# Editing a minibinder against a peptidase M15C domain

The target is a bacterial peptidase M15C domain-containing protein.

Target sequence: MKSYLSLVLSLLFSTLYAGAQDMTYPSGVRKLMQAYPSRVKGYDGSSLIMYDGSKIRYDEGGQKSHSELMNSSDLGDIFTYDYKQGELKNIPKNHDPGRIRNEELLKKMYGSTPSEVQQNLVTITWCPDLINQKLRVTNINGVDKQLQKISDELDKYPELKDYLLSAGTFNWRKVRGTDRLSSHSFGTAIDLNVKYSNYWQWDCRCTSEDIAVKYKNRIPQQIVDIFEKHGFIWGGKWYHYDTMHFEYRPELLIED

Starting binder: DDDDDRDYLREILKKALKKIEENGDEDSESIRELKIILKALDNDDFDDEDEQVVFPLYRSLFQ

The predicted pose of the binder on its target:
Amino acid sequence: MKSYLSLVLSLLFSTLYAGAQDMTYPSGVRKLMQAYPSRVKGYDGSSLIMYDGSKIRYDEGGQKSHSELMNSSDLGDIFTYDYKQGELKNIPKNHDPGRIRNEELLKKMYGSTPSEVQQNLVTITWCPDLINQKLRVTNINGVDKQLQKISDELDKYPELKDYLLSAGTFNWRKVRGTDRLSSHSFGTAIDLNVKYSNYWQWDCRCTSEDIAVKYKNRIPQQIVDIFEKHGFIWGGKWYHYDTMHFEYRPELLIED
Amino acid sequence: DDDDDRDYLREILKKALKKIEENGDEDSESIRELKIILKALDNDDFDDEDEQVVFPLYRSLFQ
Repeated sequence: MKSYLSLVLSLLFSTLYAGAQDMTYPSGVRKLMQAYPSRVKGYDGSSLIMYDGSKIRYDEGGQKSHSELMNSSDLGDIFTYDYKQGELKNIPKNHDPGRIRNEELLKKMYGSTPSEVQQNLVTITWCPDLINQKLRVTNINGVDKQLQKISDELDKYPELKDYLLSAGTFNWRKVRGTDRLSSHSFGTAIDLNVKYSNYWQWDCRCTSEDIAVKYKNRIPQQIVDIFEKHGFIWGGKWYHYDTMHFEYRPELLIED
Repeated sequence: DDDDDRDYLREILKKALKKIEENGDEDSESIRELKIILKALDNDDFDDEDEQVVFPLYRSLFQ
């Protein structure tokens, strides 16, 4: 009698204990913690906990339109569209992986004002052998070091030179007609050569997000692959494409 | 079709210039370049180099 009761309680405790030790983080929380270990401390069941002691609510609930995702995203909305590395085949309408950003997170990591962001900017020499261009990027989360690795790899391929002149990195600005900041406001983005770049709104001569877009790209896949290897996503993965644009978003490159 | 494209580019440039001027960026070298390009459109002098100047300025309004 006691042997069976002891065995049953032991099995029940083991099952309950195993379930309690299964830390059920939303997938996006795990990705954010893995991507930003020097800035993201943890998760309390509703909010991301930052090392500065502040909290960012992960999911405020509800469904959002495309416009609401662009302009008032929460942390969970970052992962609405799955970012696929490697060669692009087809892009579903409005599939814009990484075009949705959480501005509160970016401000807490990189700075809330132009002065705060600028204090963390460092100068790198972009592609020293092929281009030899000075660029300013943030050193927060090691963005400068990752971009320098990309630069050193690209420098090995003289045939890529024409694509590599940067059109810019840091520029604190709001997106016109909105309250949201450009991703260039945080020192985490780089534009490549405008001469070989495509942007959906320019190519279609249109103003509406709700239109049939004809994809265009002239950026070699080799460049994209090198950026993706080092934590950068590419705007050429978007239905609303922006093929000059790369930004540091390692959370979108972490597998489930 | 070429005339429709120029009218569209002219309207884009006017909207971009108006939005830049409304935000108080009137003294930038970009504003001067946009005004020169608007004149080139009117005089049938708009070329690929002018387009390369306008493209990144237009994009920066919406990106």

Every structure and binding effect here is computed, not measured.

## Trial 1: Asp5Glu

Is it true that Asp5Glu would leave binding unaffected?

Prediction: Yes, essentially unaffected. Asp5, in the binder's first helix, grazes target Arg205. The longer glutamate also brushes Cys206 and Thr207 but makes no firm contact. The starting design remains the current lead.

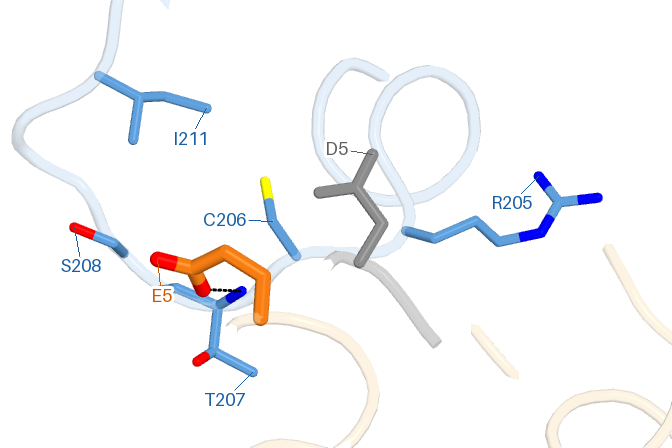
Asp5Glu near target Arg205, Cys206 and Thr207, with the old side chain gray, the new one orange and target residues blue. Each close-up shows one of several predicted models, with close polar atoms joined by dashes; some don't hold up in repeat predictions, and the text doesn't count them.

## Trial 2: Leu61Lys

Should Leu61Lys be avoided?

Prediction: Yes, binding drops. Leu61, in the binder's third helix, rests against target Arg176, and their backbones share a hydrogen bond. The variant has no reliable placement, possibly in part because lysine repels that arginine. Leu61 stays.

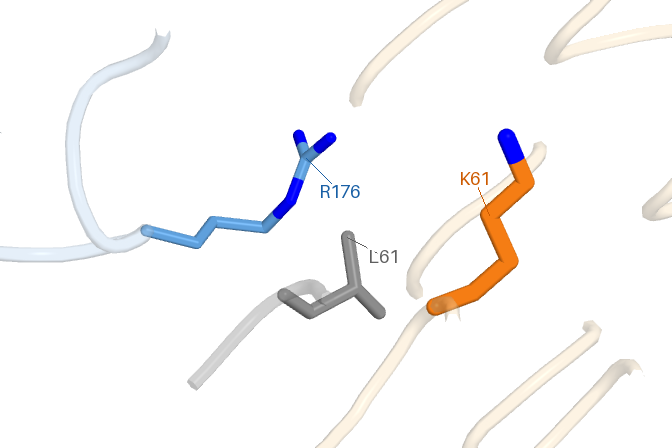
Leu61Lys with target Arg176.

## Trial 3: Tyr58Phe/Leu61Phe/Phe62Asp

Is binding enhanced by the Tyr58Phe/Leu61Phe/Phe62Asp variant?

Prediction: No, diminished. In the current lead, Tyr58 lies against target Gln201 and Trp202, Leu61 against Arg176, and Phe62 against Gln201. The variant cannot be positioned with confidence, and no single edit can be blamed. All three are discarded.

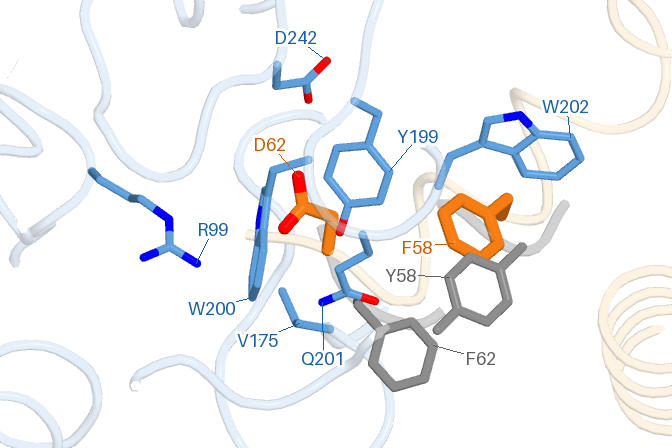
Phe62Asp and Tyr58Phe near target Tyr199, Gln201 and Trp202.

## Trial 4: Tyr58Ile

Would Tyr58Ile be considered an affinity-maturing edit?

Prediction: No, it erodes affinity. Isoleucine replaces the binder ring that covers target Gln201 and Trp202, and no dependable bound structure emerges. This surface probably suits a flat aromatic better than a short, branched side chain. The edit is dropped.

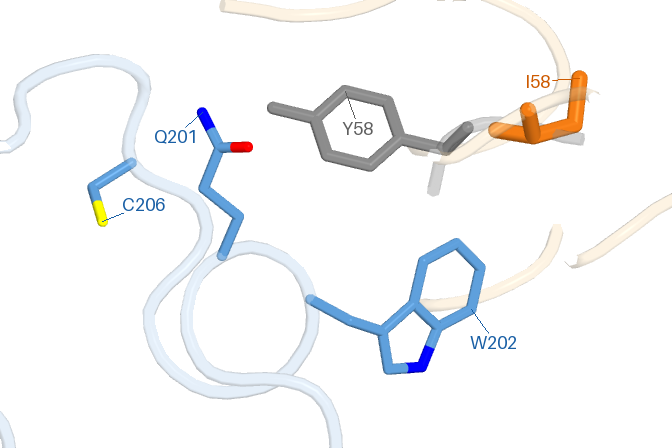
Tyr58Ile beside target Gln201 and Trp202.

## Trial 5: Ile20Leu/Arg59Phe

Does Ile20Leu/Arg59Phe do anything to binding at all?

Prediction: Yes, it weakens it. Binder Ile20, in the first helix, has no lasting target contact. Binder Arg59, in the third, forms salt bridges with target Asp191 and Asp242 and touches Tyr199 and Met244. Phenylalanine offers those acids no polar partner, a plausible cause, but the variant's placement is uncertain and the edits are not separated. Neither is kept.

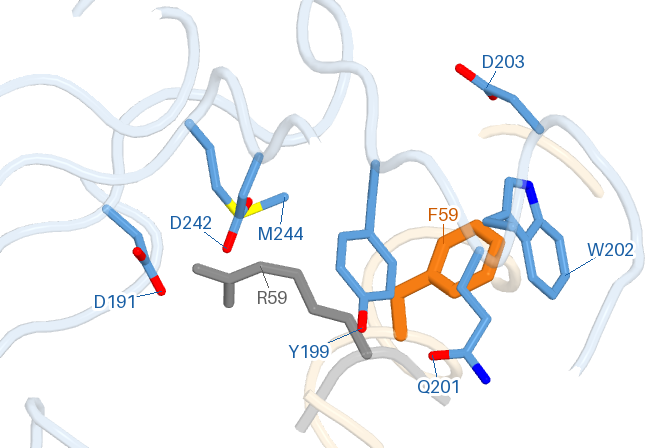
Arg59Phe among target Asp191, Tyr199, Asp242 and Met244.

## Trial 6: Lys15Glu

Is it true that Lys15Glu would make no difference to binding?

Prediction: No, binding would rise. Lys15, in the binder's first helix, has no stable contact, whereas glutamate leans on target Arg176 and forms a salt bridge with it. Reversing the charge likely supplies an anchor. Binder Tyr58 and Arg59 also gain hydrogen bonds, to the target's Gln201 backbone and His245 respectively. This becomes the current lead.

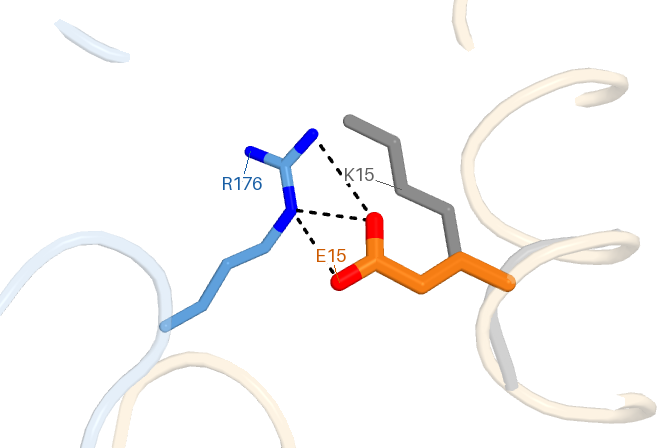
Lys15Glu with target Arg176.

## Trial 7: Tyr8Trp/Pro56Lys/Tyr58Phe

Should Tyr8Trp/Pro56Lys/Tyr58Phe be avoided?

Prediction: No, it boosts binding. In the binder's first helix, Tyr8 touches target Thr207, while Trp8 lies against Trp202 and Arg205, both good partners for a broad ring. In the third helix, Lys56 keeps proline's contact with target Val194 and adds a hydrogen bond to the Ala167 backbone. Phe58 gives up the hydrogen bond to target Gln201 but still covers Tyr199, Gln201 and Trp202. Binder Asp5 also gains a salt bridge with target Arg205. The edits share the credit and enter the current lead together.

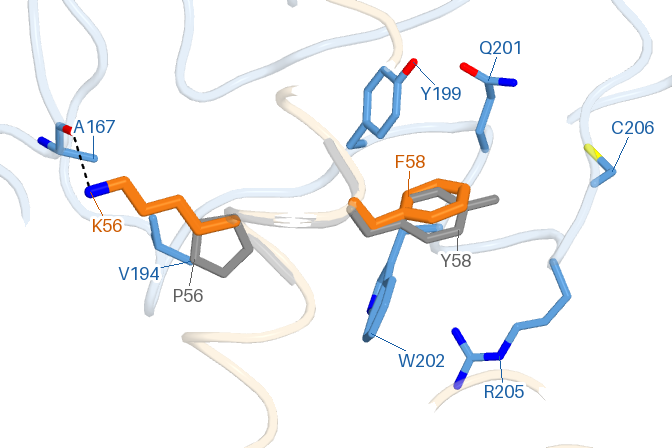
Tyr58Phe and Pro56Lys near target Ala167, Val194, Tyr199, Gln201 and Trp202.

## Trial 8: Phe62Ile

Is binding enhanced by the Phe62Ile variant?

Prediction: No, greatly diminished. Phe62, at the end of the binder's third helix, spans target Arg176 and Gln201. Isoleucine keeps Arg176 but trades Gln201 for Tyr199. A flat ring may fit here better, although this modest shift hardly explains so large a loss. The edit is rejected.

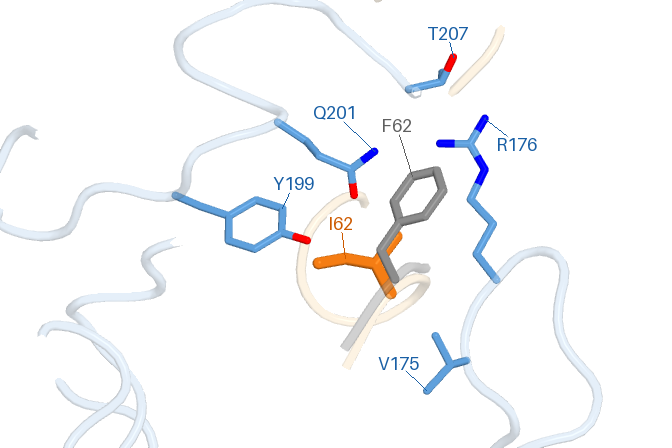
Phe62Ile among target Arg176, Tyr199 and Gln201.

## Trial 9: Glu51Ala/Phe55Met/Arg59Leu

Would Glu51Ala/Phe55Met/Arg59Leu count as affinity-maturing?

Prediction: No, it erodes affinity. All three edits lie in the binder's third helix. Glu51 rests on target Trp202, which alanine only skims. Phe55 covers target Val194, Ser197, Asn198, Tyr199, Trp202 and Met244, but methionine retains only Trp202. Leu59 keeps arginine's nonpolar contacts while losing its salt bridges and its hydrogen bond to target His245. Any of these losses could contribute, and the current lead stands.

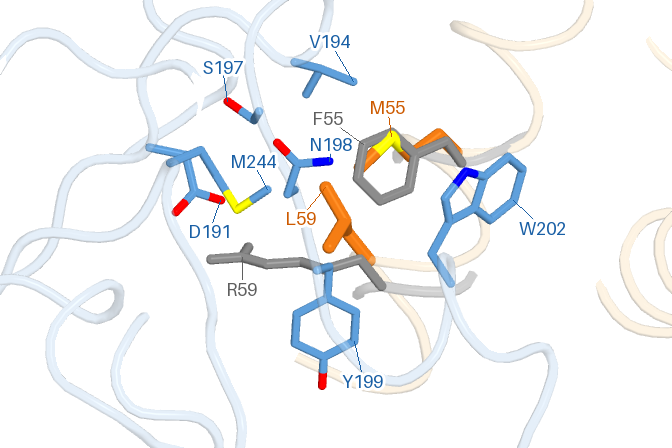
Arg59Leu and Phe55Met near target Asp191, Val194, Tyr199, Trp202 and Met244.

## Trial 10: Gln63Arg

Does Gln63Arg change binding at all?

Prediction: Yes, it weakens it. Gln63, the binder's last residue, hydrogen-bonds to target Asp242 and, through its backbone, to Arg173 and Ser182. Arginine keeps the backbone bonds and forms salt bridges with target Asp191 and Asp242. However, binder Arg59 already pairs with those acids, and target Arg173 is close, so crowded positive charge may outweigh the gain. Binder Phe55 also loses some packing. The edit is dropped.

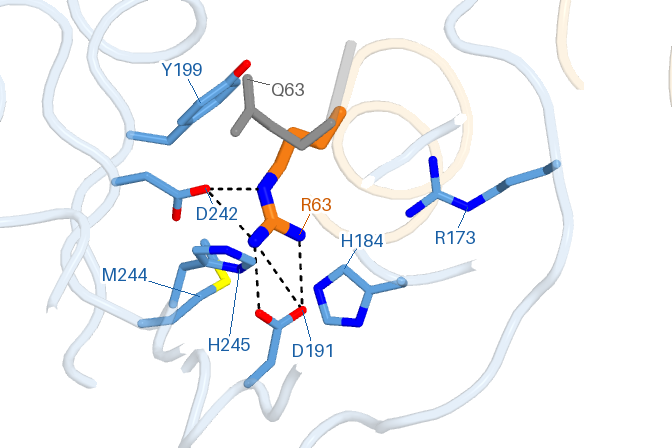
Gln63Arg near target Arg173, Asp191 and Asp242.

## Trial 11: Ile12Val

Is it true that Ile12Val would leave binding unaffected?

Prediction: Yes, essentially unaffected. Ile12, in the binder's first helix, just reaches target Trp202, and the shorter valine makes no consistent contact. That light touch seems to contribute little. The current lead is unchanged.

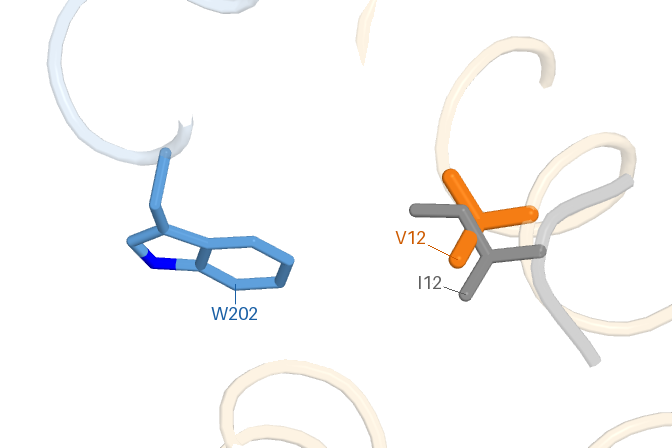
Ile12Val near target Trp202.

## Trial 12: Ser60Asp

Should Ser60Asp be avoided?

Prediction: No, it boosts binding. Ser60, in the binder's third helix, holds target Arg173 only through a backbone hydrogen bond. Aspartate keeps this and adds packing and a salt bridge, which apparently outweigh its closeness to target Asp191. Binder Lys56 also trades its hydrogen bond to target Ala167 for a salt bridge with Asp191, perhaps easing that repulsion. This becomes the current lead.

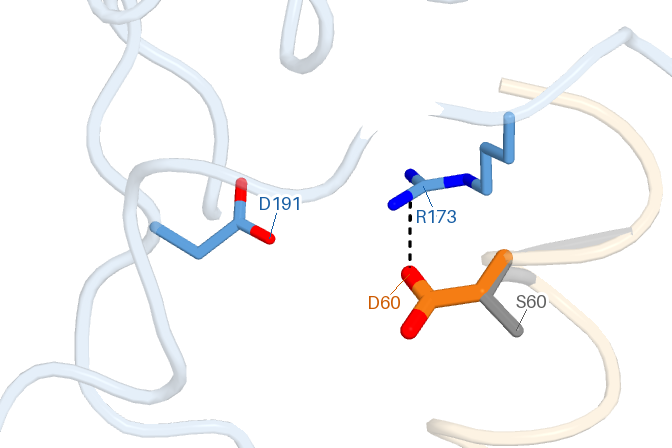
Ser60Asp with target Arg173 and Asp191.

## Trial 13: Arg59His

Is binding enhanced by the Arg59His variant?

Prediction: No, essentially unaltered. Binder His59 loses arginine's salt bridges and its bond to target His245. It still touches target Tyr199 and Met244, hydrogen-bonds to Asp242 and avoids the like charge of Arg173. A polar partner for the acidic pocket may therefore suffice without a full charge. The current lead keeps Arg59.

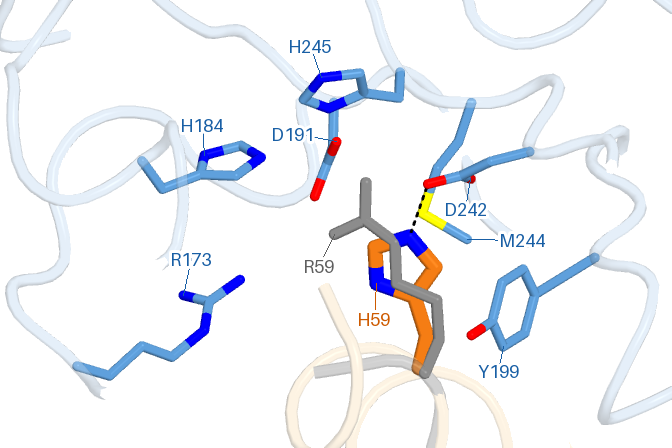
Arg59His among target Asp191, Tyr199, Asp242, Met244 and His245.

## Trial 14: Gln52Thr

Would Gln52Thr be considered an affinity-maturing edit?

Prediction: No, affinity stays flat. Gln52, in the binder's third helix, meets target Val194 and Lys195. The shorter threonine reaches only Val194, suggesting that the Lys195 contact is dispensable. Gln52 stays.

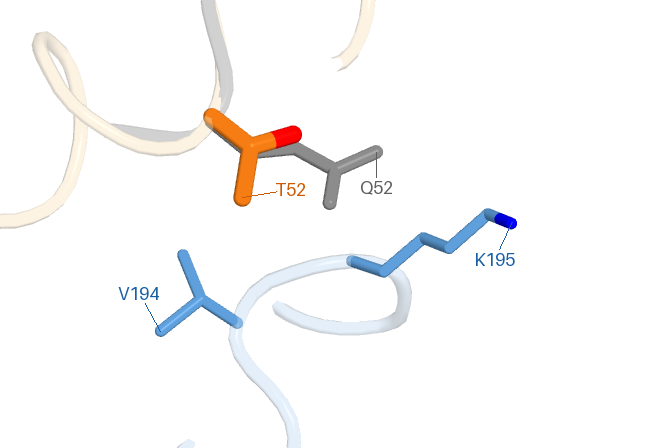
Gln52Thr beside target Val194 and Lys195.

## Trial 15: Arg59Leu/Gln63Glu

Does Arg59Leu/Gln63Glu do anything to binding?

Prediction: Yes, it weakens it. Binder Leu59 retains target Tyr199 and Met244 but none of arginine's polar bonds. Binder Glu63 gains a salt bridge with target Arg173 and a hydrogen bond to His184, yet sits near Asp191 and Asp242, the latter formerly glutamine's hydrogen-bond partner. Binder Lys56 loses its salt bridge too. Together, the edits probably leave too much unbalanced negative charge. Neither is kept.

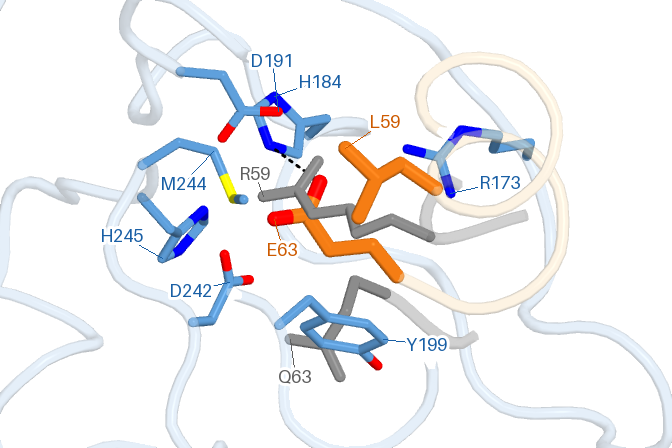
Gln63Glu and Arg59Leu near target Arg173, His184, Asp191 and Asp242.

## Trial 16: Phe62His/Gln63Ser

Is it true that Phe62His/Gln63Ser would leave binding as it is?

Prediction: No, binding would rise. Like phenylalanine, binder His62 lays a flat ring against target Arg176 and Gln201. It also hydrogen-bonds to Arg176, touches Tyr199 and bonds to that tyrosine through its own backbone. Binder Ser63 loses glutamine's bond to target Asp242 but keeps the backbone bonds to Arg173 and Ser182. A polar ring and a small neutral end seem to suit the site, though neither is tested alone. This becomes the current lead.

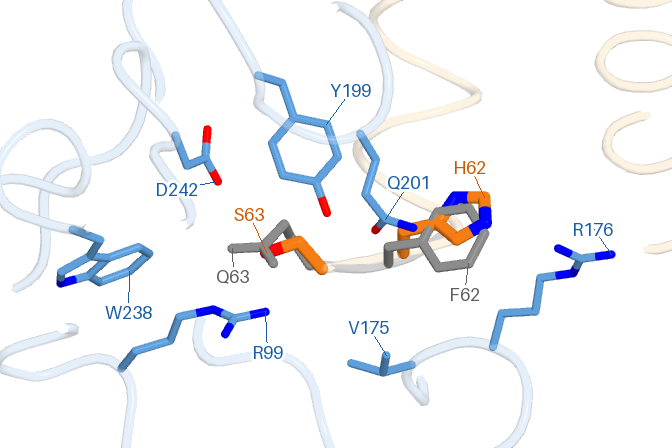
Gln63Ser and Phe62His near target Arg176, Tyr199, Gln201 and Asp242.

## Trial 17: Gln52Leu/Arg59Leu/Leu61Asp

Should Gln52Leu/Arg59Leu/Leu61Asp be avoided?

Prediction: Yes, binding drops sharply. In the current lead, Gln52 touches target Val194 and Lys195, Arg59 pairs with Asp191 and Asp242, and Leu61 shares a backbone bond with Arg176. The variant has no trustworthy bound structure, so contacts cannot identify the cause, though earlier setbacks also involve binder positions 59 and 61. The edits are discarded.

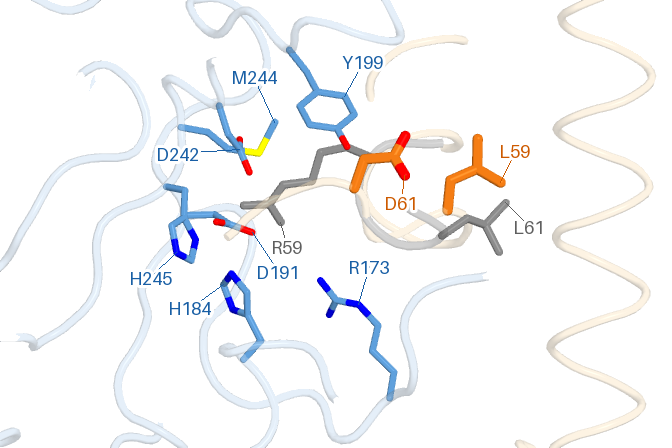
Arg59Leu and Leu61Asp, with target Arg173, Asp191, Tyr199 and Asp242.

## The resulting design

The best design comes from trial 16 and carries Tyr8Trp/Lys15Glu/Pro56Lys/Tyr58Phe/Ser60Asp/Phe62His/Gln63Ser. It is predicted to bind far better than the start, with a confidently modelled interface.

Final binder: DDDDDRDWLREILKEALKKIEENGDEDSESIRELKIILKALDNDDFDDEDEQVVFKLFRDLHS

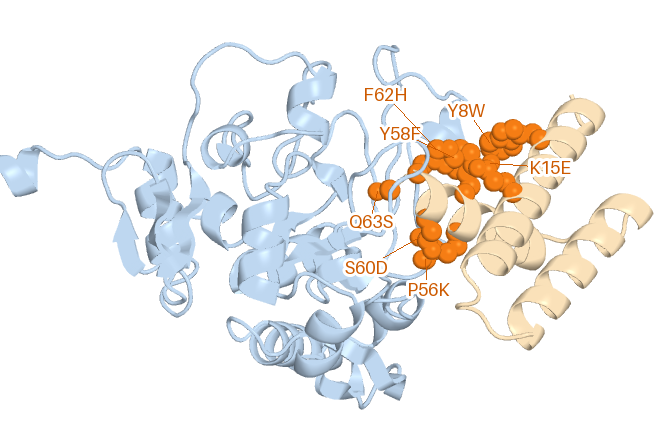
The final complex, with the target pale blue, the binder pale orange and side chains that differ from the start as orange spheres.

## What this target wants

The predictions favor an interface carried by the binder's third helix and supported by its first. Aromatic rings at binder positions 55 and 58 cover the target surface around Tyr199 and Trp202, joined by binder Trp8. Binder position 62 favors a flat ring, such as histidine, between target Arg176 and Gln201.

They also favor matched charges, with acids at binder positions 15 and 60 facing target Arg176 and Arg173, and binder Lys56 facing Asp191. Binder position 59 does best with arginine or histidine toward target Asp242, and position 63 with a neutral polar residue. Binder positions 5, 12 and 52 tolerate the modest edits tried.

The predictions argue against isoleucine at binder position 58 or 62, lysine at 61 and arginine at 63. They also disfavor methionine at 55, a nonpolar residue at 59, glutamate at 63 and the other replacements for Leu61, though these appear only alongside other edits.